User: Which part of ribonuclease VapC does this 79-residue minibinder cover? These are the starting sequences.
Target, ribonuclease VapC: MIGLDTNVLVRYIMQDEAKQAAKATKLIEGLTAQEPGFITLVSVVELVWVLSSSYDLAREQVVQALDVILRSKQLVVDQAEHVVRALRAYGAGSADFADCLIERTAVAAGCTKTMTFDVGASKTAGMTLIQ
Starting binder: FNIRENSLLLRLLTVRLAYLGFSPEEIEEYKRRLKAILRDAYANADSPDIEERYQRAMRELNEEADRIHEERQRERAQQ

This is the structural model for those sequences.
Amino acid sequence: MIGLDTNVLVRYIMQDEAKQAAKATKLIEGLTAQEPGFITLVSVVELVWVLSSSYDLAREQVVQALDVILRSKQLVVDQAEHVVRALRAYGAGSADFADCLIERTAVAAGCTKTMTFDVGASKTAGMTLIQ
Amino acid sequence: FNIRENSLLLRLLTVRLAYLGFSPEEIEEYKRRLKAILRDAYANADSPDIEERYQRAMRELNEEADRIHEERQRERAQQ
């Protein structure tokens, strides 16, 4: 199992740097369920940010790209069950993906609530607004 | 050279071409072209020139899409 950096994923998804895209493609297409690529939680957050902020993809488009990755047998996403839930909340609302994932990972660690100043996060990401 | 005929790239192409402003009909044409490229690479995996042929075909496809996008951006800037 090998780790995949965010830039490798971006080159593969966006195919926007011909030489690096070809190398990323060769690497990823050579992975299998027996010898998969691993995507850390930090890289998932960075990937969503890069796609939304640097490439201006709409929430639906970001969700679609991440869904392809999450359904792939050759790619293992760290804490995939929490990433899926965070991605659904991200696609359905106005909260940032990082906020959605913060909430999901806090629950997994045993937190009873996650505090926020963001009204949107309190309504769509499951956080509790500081009054 | 080991390219899957059912590559993830087929699913991801919709995302990228929608970003570049392509219509659903245009996206389907590019998906057909990509499928042909992947099929050639899969069927000829043992050929000594397949990696170079694959890379050239992919470069041509992506550069054409980028050129069309850039041209459309210039046309919108002039309106």

Reply: It covers a mostly helical face of the target. Target residues Tyr12, Ile13, Ala65 and Val68 form a greasy patch, with Gln61 and Gln64 beside it. Lys26 and Glu29 add charge, and loop residues such as Leu31, Leu57 and Gln74 complete the surface. The binder meets it with its N-terminal loop, its first helix and part of its third. Structures and outcomes alike are a prediction model's reading of the interface; nothing here is measured in a lab.

User: Take the binder's first helix. What does the mutation alanine 18 to phenylalanine do?

Reply: Ala18 only grazes the target's Gln61. This mutant performs about the same in silico as the starting design, so the start remains the best design so far. Phe18 does pack against Gln61, but binder Phe1 loses its contact with target Lys26. The added aromatic bulk probably finds little greasy surface to cover beside a polar glutamine.

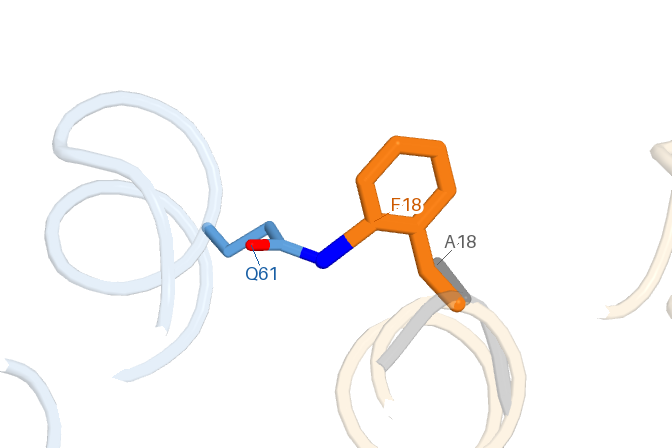
Alanine 18 to phenylalanine near target Gln61, with the old side chain gray, the new one orange and the target blue. In every panel, a dashed line is a polar contact in that particular model; the text goes by what most predictions agree on, which may be fewer bonds.

User: What about three mutations in that helix: leucine 9 to valine, arginine 16 to threonine and tyrosine 19 to isoleucine?

Reply: Leu9 packs on target Tyr12 and Gln15, and Tyr19 on Leu57. Arg16 lies against Met14 and its side chain hydrogen-bonds to that residue's backbone. The mutant underperforms the best design so far in silico, and the start is kept. The model gives no placement reliable enough to read new contacts from. All three replacements are smaller, so lost reach is a plausible cause, though not one that can be pinned on a single position.

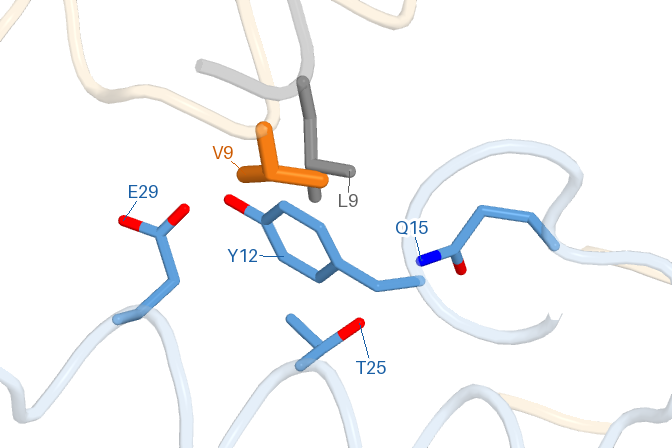
Leucine 9 to valine, shown with target residues Tyr12, Gln15, Thr25 and Glu29.

User: And arginine 4 to valine in the loop, together with arginine 16 to isoleucine?

Reply: Arg4 hydrogen-bonds to target Glu29 through its own backbone and to the backbone of Leu31 through its side chain. Arg16 holds Met14 as before. The modelled interface deteriorates, so neither mutation is carried forward. Again the new contacts can't be read with confidence. Valine and isoleucine have no side-chain group that can hydrogen-bond, which likely costs both anchors.

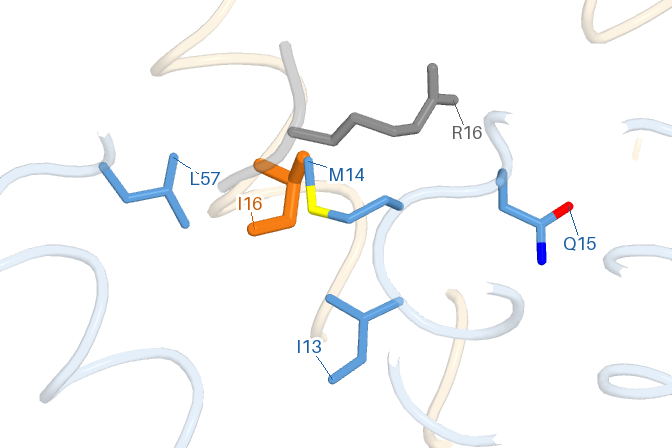
Arginine 16 to isoleucine, shown with target residues Ile13, Met14, Gln15 and Leu57.

User: Now asparagine 2 to histidine, isoleucine 3 to histidine and leucine 9 to arginine.

Reply: In the loop, Asn2 sits loosely by target Glu29 and Gly30, while Ile3 packs on Glu29. Leu9, at the start of the helix, covers Tyr12 and Gln15. This mutant underperforms the unchanged best design, and its predicted pose is too uncertain to show what replaces those contacts. A likely contributor is the charged arginine standing in for a greasy leucine beside Tyr12, but the histidines can't be ruled out.

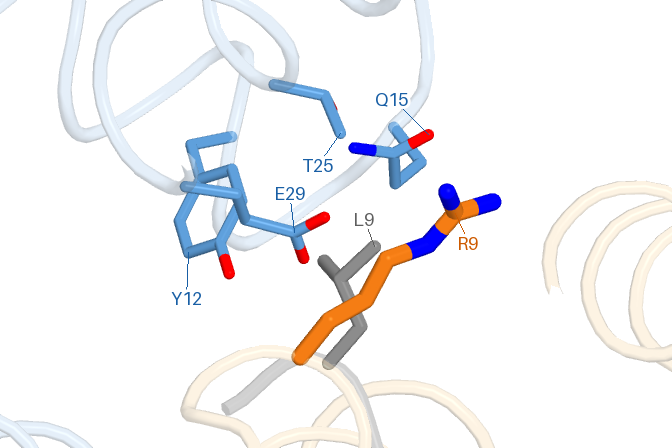
Leucine 9 to arginine, shown with target residues Tyr12, Gln15, Thr25 and Glu29.

User: Next come two neighbours in the first helix: arginine 11 to glutamate and leucine 12 to phenylalanine.

Reply: Arg11 packs on target Val68. Leu12 sits in the greasy patch, touching Tyr12, Ile13, Ala65 and Val68. The pair outperforms the start in silico and becomes the best design so far. Glu11 still lies on Val68, and Phe12 keeps all four of Leu12's neighbours. Phenylalanine's larger aromatic face probably fills the patch better, though the two mutations are not separated here.

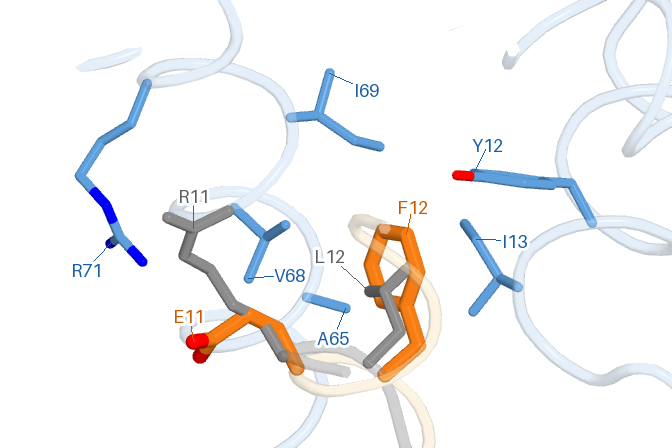
Arginine 11 to glutamate and leucine 12 to phenylalanine, near target residues Tyr12, Ile13, Ala65, Val68, Ile69 and Arg71.

User: On that background, how do arginine 4 to isoleucine and valine 15 to threonine fare?

Reply: Arg4 now also packs on target Glu29 and hydrogen-bonds to Gln74, besides its bonds to Glu29 and the backbone of Leu31. Val15, in the helix, packs on Gln61. The modelled interface deteriorates, and both mutations are dropped. Ile4 merely grazes Glu29 and Gln74, and Thr15 touches several residues without packing firmly on any. The loss of Arg4's hydrogen bonds is the likeliest cost, even though Phe12 gains a contact with Ile69.

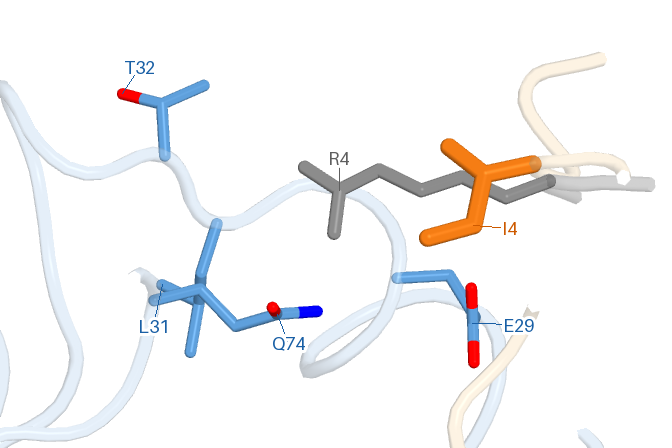
Arginine 4 to isoleucine, shown with target residues Glu29, Leu31, Thr32 and Gln74.

User: Suppose phenylalanine 12 goes back to leucine, with arginine 4 to leucine and serine 7 to histidine.

Reply: Phe12 fills the greasy patch, Arg4 makes the bonds just described, and Ser7, also in the loop, hydrogen-bonds to target Glu29. The mutant underperforms the best design so far, which stands. Leu12 still reaches the same four residues, but Leu4 and His7 hold no steady contact and the whole pose shifts. Losing the loop's polar ties to Glu29 probably matters, with leucine 12's smaller size a possible addition.

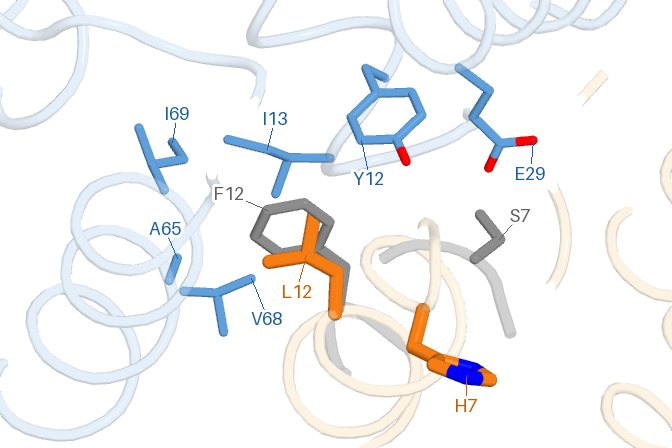
Phenylalanine 12 to leucine and serine 7 to histidine, near target residues Tyr12, Ile13, Glu29, Ala65, Val68 and Ile69.

User: What if only the first residue changes, phenylalanine 1 to tyrosine?

Reply: Phe1, at the tip of the loop, packs on target Lys26. This single mutation makes the design underperform in silico, so phenylalanine stays. Tyr1 still packs on Lys26, but Arg4's backbone loses its bond to Glu29, and Leu8 trades Val68 for Gln74. The contacts show the loop resettling without explaining why one added hydroxyl would cause it.

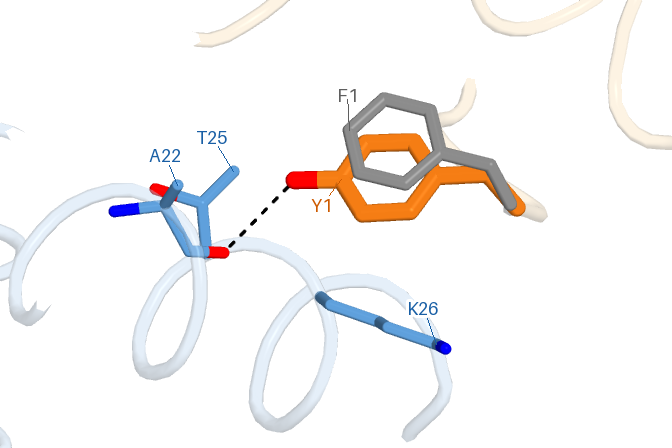
Phenylalanine 1 to tyrosine, shown with target residues Ala22, Thr25 and Lys26.

User: Try leucine 9 to tyrosine, phenylalanine 12 to tyrosine and, in the third helix, arginine 59 to aspartate.

Reply: Leu9 packs on target Tyr12 and Gln15, Phe12 occupies the greasy patch, and Arg59 brushes Ala18. The modelled interface deteriorates badly, and nothing is carried forward. No trustworthy placement emerges for the new side chains. Tyrosine 12 would bring a polar hydroxyl to a greasy patch, a reasonable suspect among three mutations.

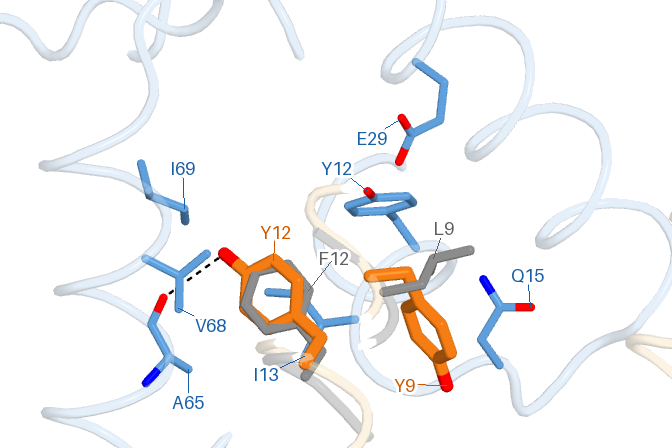
Leucine 9 and phenylalanine 12, each to tyrosine, near target residues Tyr12, Ile13, Gln15, Glu29, Ala65, Val68 and Ile69.

User: Back to position 18, this time alanine to glutamate on its own.

Reply: Ala18 still barely meets target Gln61. The mutant outperforms the best design so far and replaces it. Glu18 lightly touches both Gln61 and Gln64, and Tyr19 next door now packs on Tyr55. A charged, polar side chain probably suits this glutamine-lined edge better than alanine does.

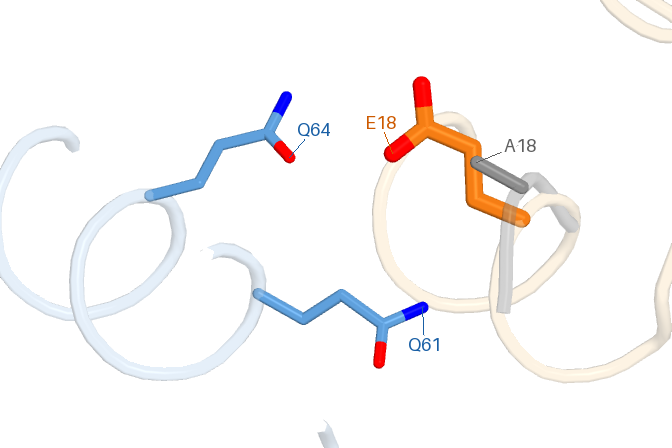
Alanine 18 to glutamate, shown with target residues Gln61 and Gln64.

User: How about leucine 9 to glutamate, glutamate 11 to leucine and valine 15 to threonine?

Reply: Leu9 covers target Tyr12 and Gln15. Glu11 packs on Val68 and forms a salt bridge with Arg71, while Val15 packs on Gln64. The triple mutant underperforms by a wide margin, so all three original residues stay. The model commits to no pose from which contacts could be read. Putting a charge at position 9, where a greasy side chain met Tyr12, is a likely part of the problem.

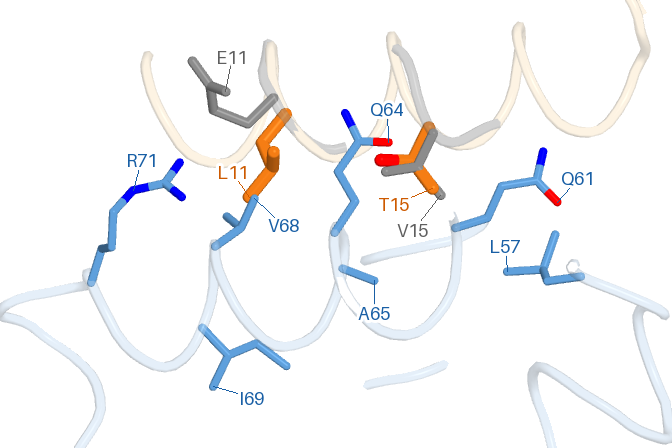
Valine 15 to threonine and glutamate 11 to leucine, laid onto the earlier design's pose, near target residues Leu57, Gln61, Gln64, Ala65, Val68, Ile69 and Arg71.

User: And leucine 8 to phenylalanine with threonine 14 to aspartate?

Reply: Leu8, where the loop meets the helix, packs on target Tyr12, Val68 and Ser72. Thr14 only skims Gln64. In silico, the pair falls far below the best design so far and is set aside. Phe8 keeps Tyr12 and Ser72, swaps Val68 for Gln74, and bonds to Glu29 through its backbone. Asp14 still just skims Gln64. Other hydrogen bonds appear too, so the contacts don't account for so large a drop.

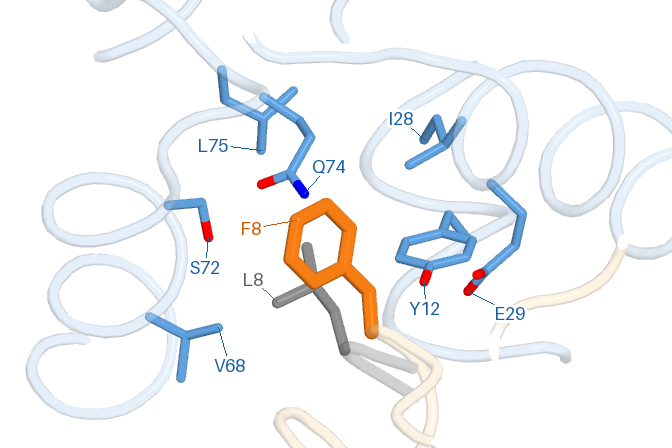
Leucine 8 to phenylalanine, shown with target residues Tyr12, Ile28, Glu29, Val68, Ser72, Gln74 and Leu75.

User: What of phenylalanine 1 to histidine, asparagine 2 to threonine and leucine 9 to phenylalanine?

Reply: Phe1 and Asn2 touch the target only lightly, at Lys26 and at Glu29 and Gly30. Leu9 packs on Tyr12 and Gln15. The mutant underperforms, leaving the best design unchanged. His1 and Thr2 find no steady partner. Phe9 still packs on Gln15 but meets Tyr12 only through a backbone hydrogen bond. The pose shifts and Arg4 loses its bonds, perhaps because the bulkier phenylalanine fits less well at position 9.

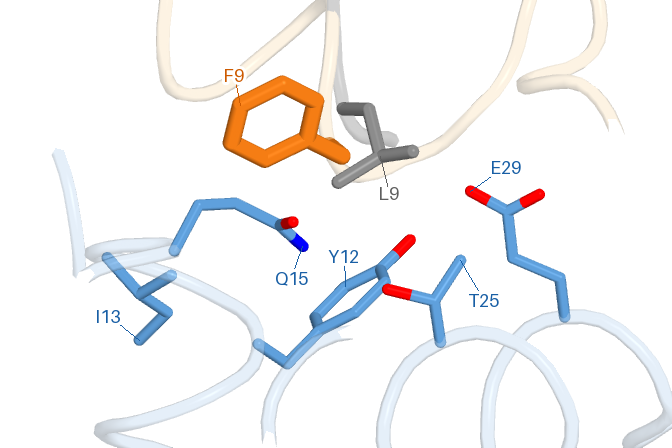
Leucine 9 to phenylalanine, shown with target residues Tyr12, Ile13, Gln15, Thr25 and Glu29.

User: Consider glutamate 5 to leucine, valine 15 to isoleucine and methionine 58 to leucine.

Reply: Glu5, in the loop, has no steady contact. Val15 packs on target Gln64, and Met58, in the third helix, grazes Gln15. Together these mutations improve the modelled interface, and all three join the best design so far. Ile15 now packs on Leu57, Gln64 and Ala65, while Leu5 stays without a steady contact and Leu58 adds only a glancing touch on Thr25. Isoleucine's extra bulk is the clearest candidate, but binder Tyr54 also gains a hydrogen bond to Glu29.

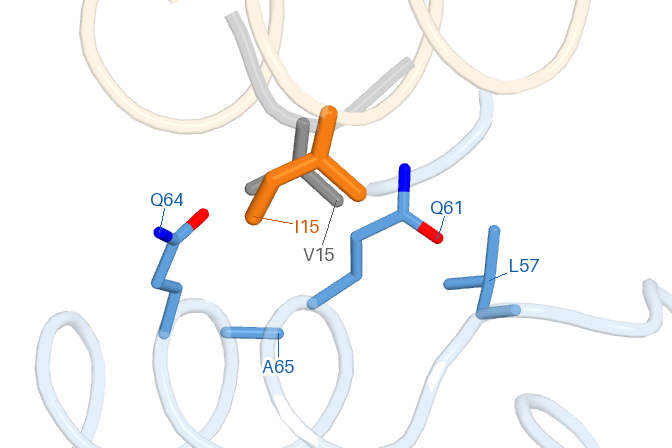
Valine 15 to isoleucine, shown with target residues Leu57, Gln61, Gln64 and Ala65.

User: Then phenylalanine 12 to alanine with isoleucine 15 to serine?

Reply: Phe12 covers target Tyr12, Ile13, Ala65 and Val68, and Ile15 covers Leu57, Gln64 and Ala65. The modelled interface deteriorates severely, and both residues are retained. No dependable pose remains to describe. Two much smaller side chains, one of them polar, probably leave the greasy patch uncovered.

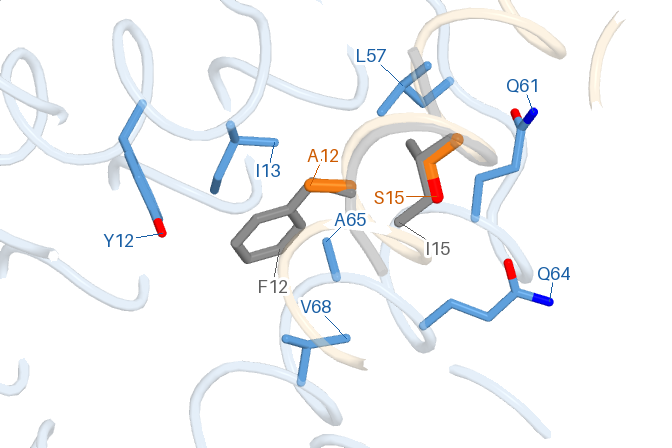
Phenylalanine 12 to alanine and isoleucine 15 to serine, laid onto the earlier design's pose, near target residues Tyr12, Ile13, Leu57, Gln61, Gln64, Ala65 and Val68.

User: Finally, alanine 41 to valine in the second helix and glutamine 55 to leucine in the third?

Reply: Ala41 has no steady contact. Gln55 packs on target Ala22 and hydrogen-bonds to its backbone. The mutant outperforms the best design so far, so both mutations are kept. Val41 still touches nothing steadily, and Leu55 packs on Thr25 instead. Asn6 gains bonds to Glu29 and Gln74, while Arg4's bonds and Glu11's salt bridge disappear. With gains and losses this scattered, the contacts don't single out a cause.

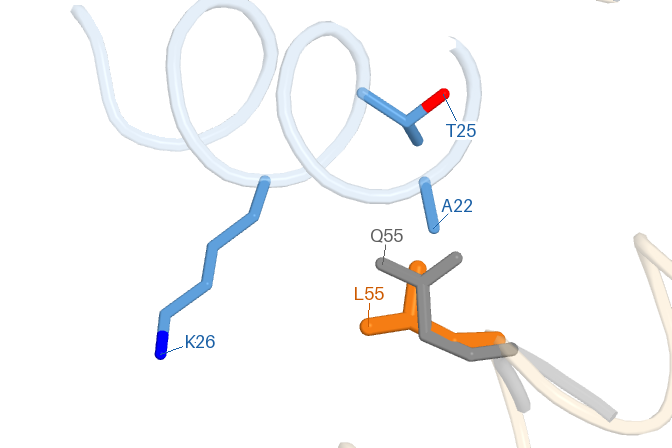
Glutamine 55 to leucine, shown with target residues Ala22, Thr25 and Lys26.

User: So which design is the overall best?

Reply: It is this last one, predicted to be far better than the start. It carries Leu5, Glu11, Phe12, Ile15, Glu18, Val41, Leu55 and Leu58.
Final binder: FNIRLNSLLLEFLTIRLEYLGFSPEEIEEYKRRLKAILRDVYANADSPDIEERYLRALRELNEEADRIHEERQRERAQQ

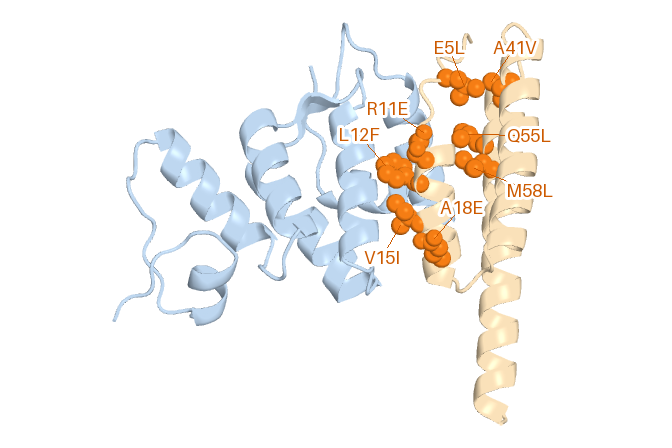
The whole final complex, target pale blue and binder pale orange, with side chains that differ from the start as orange spheres.

User: What does this target want from a binder?

Reply: The predictions favor a greasy first helix. Position 12 does best with a large, purely hydrophobic aromatic: phenylalanine beats leucine in the mutants tried, and tyrosine or alanine appears only in large failures. Position 15 favors isoleucine, with threonine and serine found only in losing combinations. Position 9 favors leucine; valine, phenylalanine, tyrosine, arginine and glutamate all come with losses, though always alongside other mutations.

Around that core, polarity helps. Glutamate 18 suits the glutamine edge, while phenylalanine there changes little. Arginine 16 is best kept for its hold on Met14, and serine 7 for its bond to Glu29. Greasy replacements at position 4 always accompany losses, yet the final design does without Arg4's bonds, so that lesson is weaker. Phenylalanine 1 is worth keeping, since tyrosine alone does worse.

In the third helix, Glu51 pairs with target Lys26 and Tyr54 bonds to Glu29; neither is ever varied. The benefit of leucines 5, 55 and 58 and valine 41 remains tied to their partners. Above all, the predictions advise against shrinking or charging the greasy stretch that faces Tyr12, Ile13, Ala65 and Val68.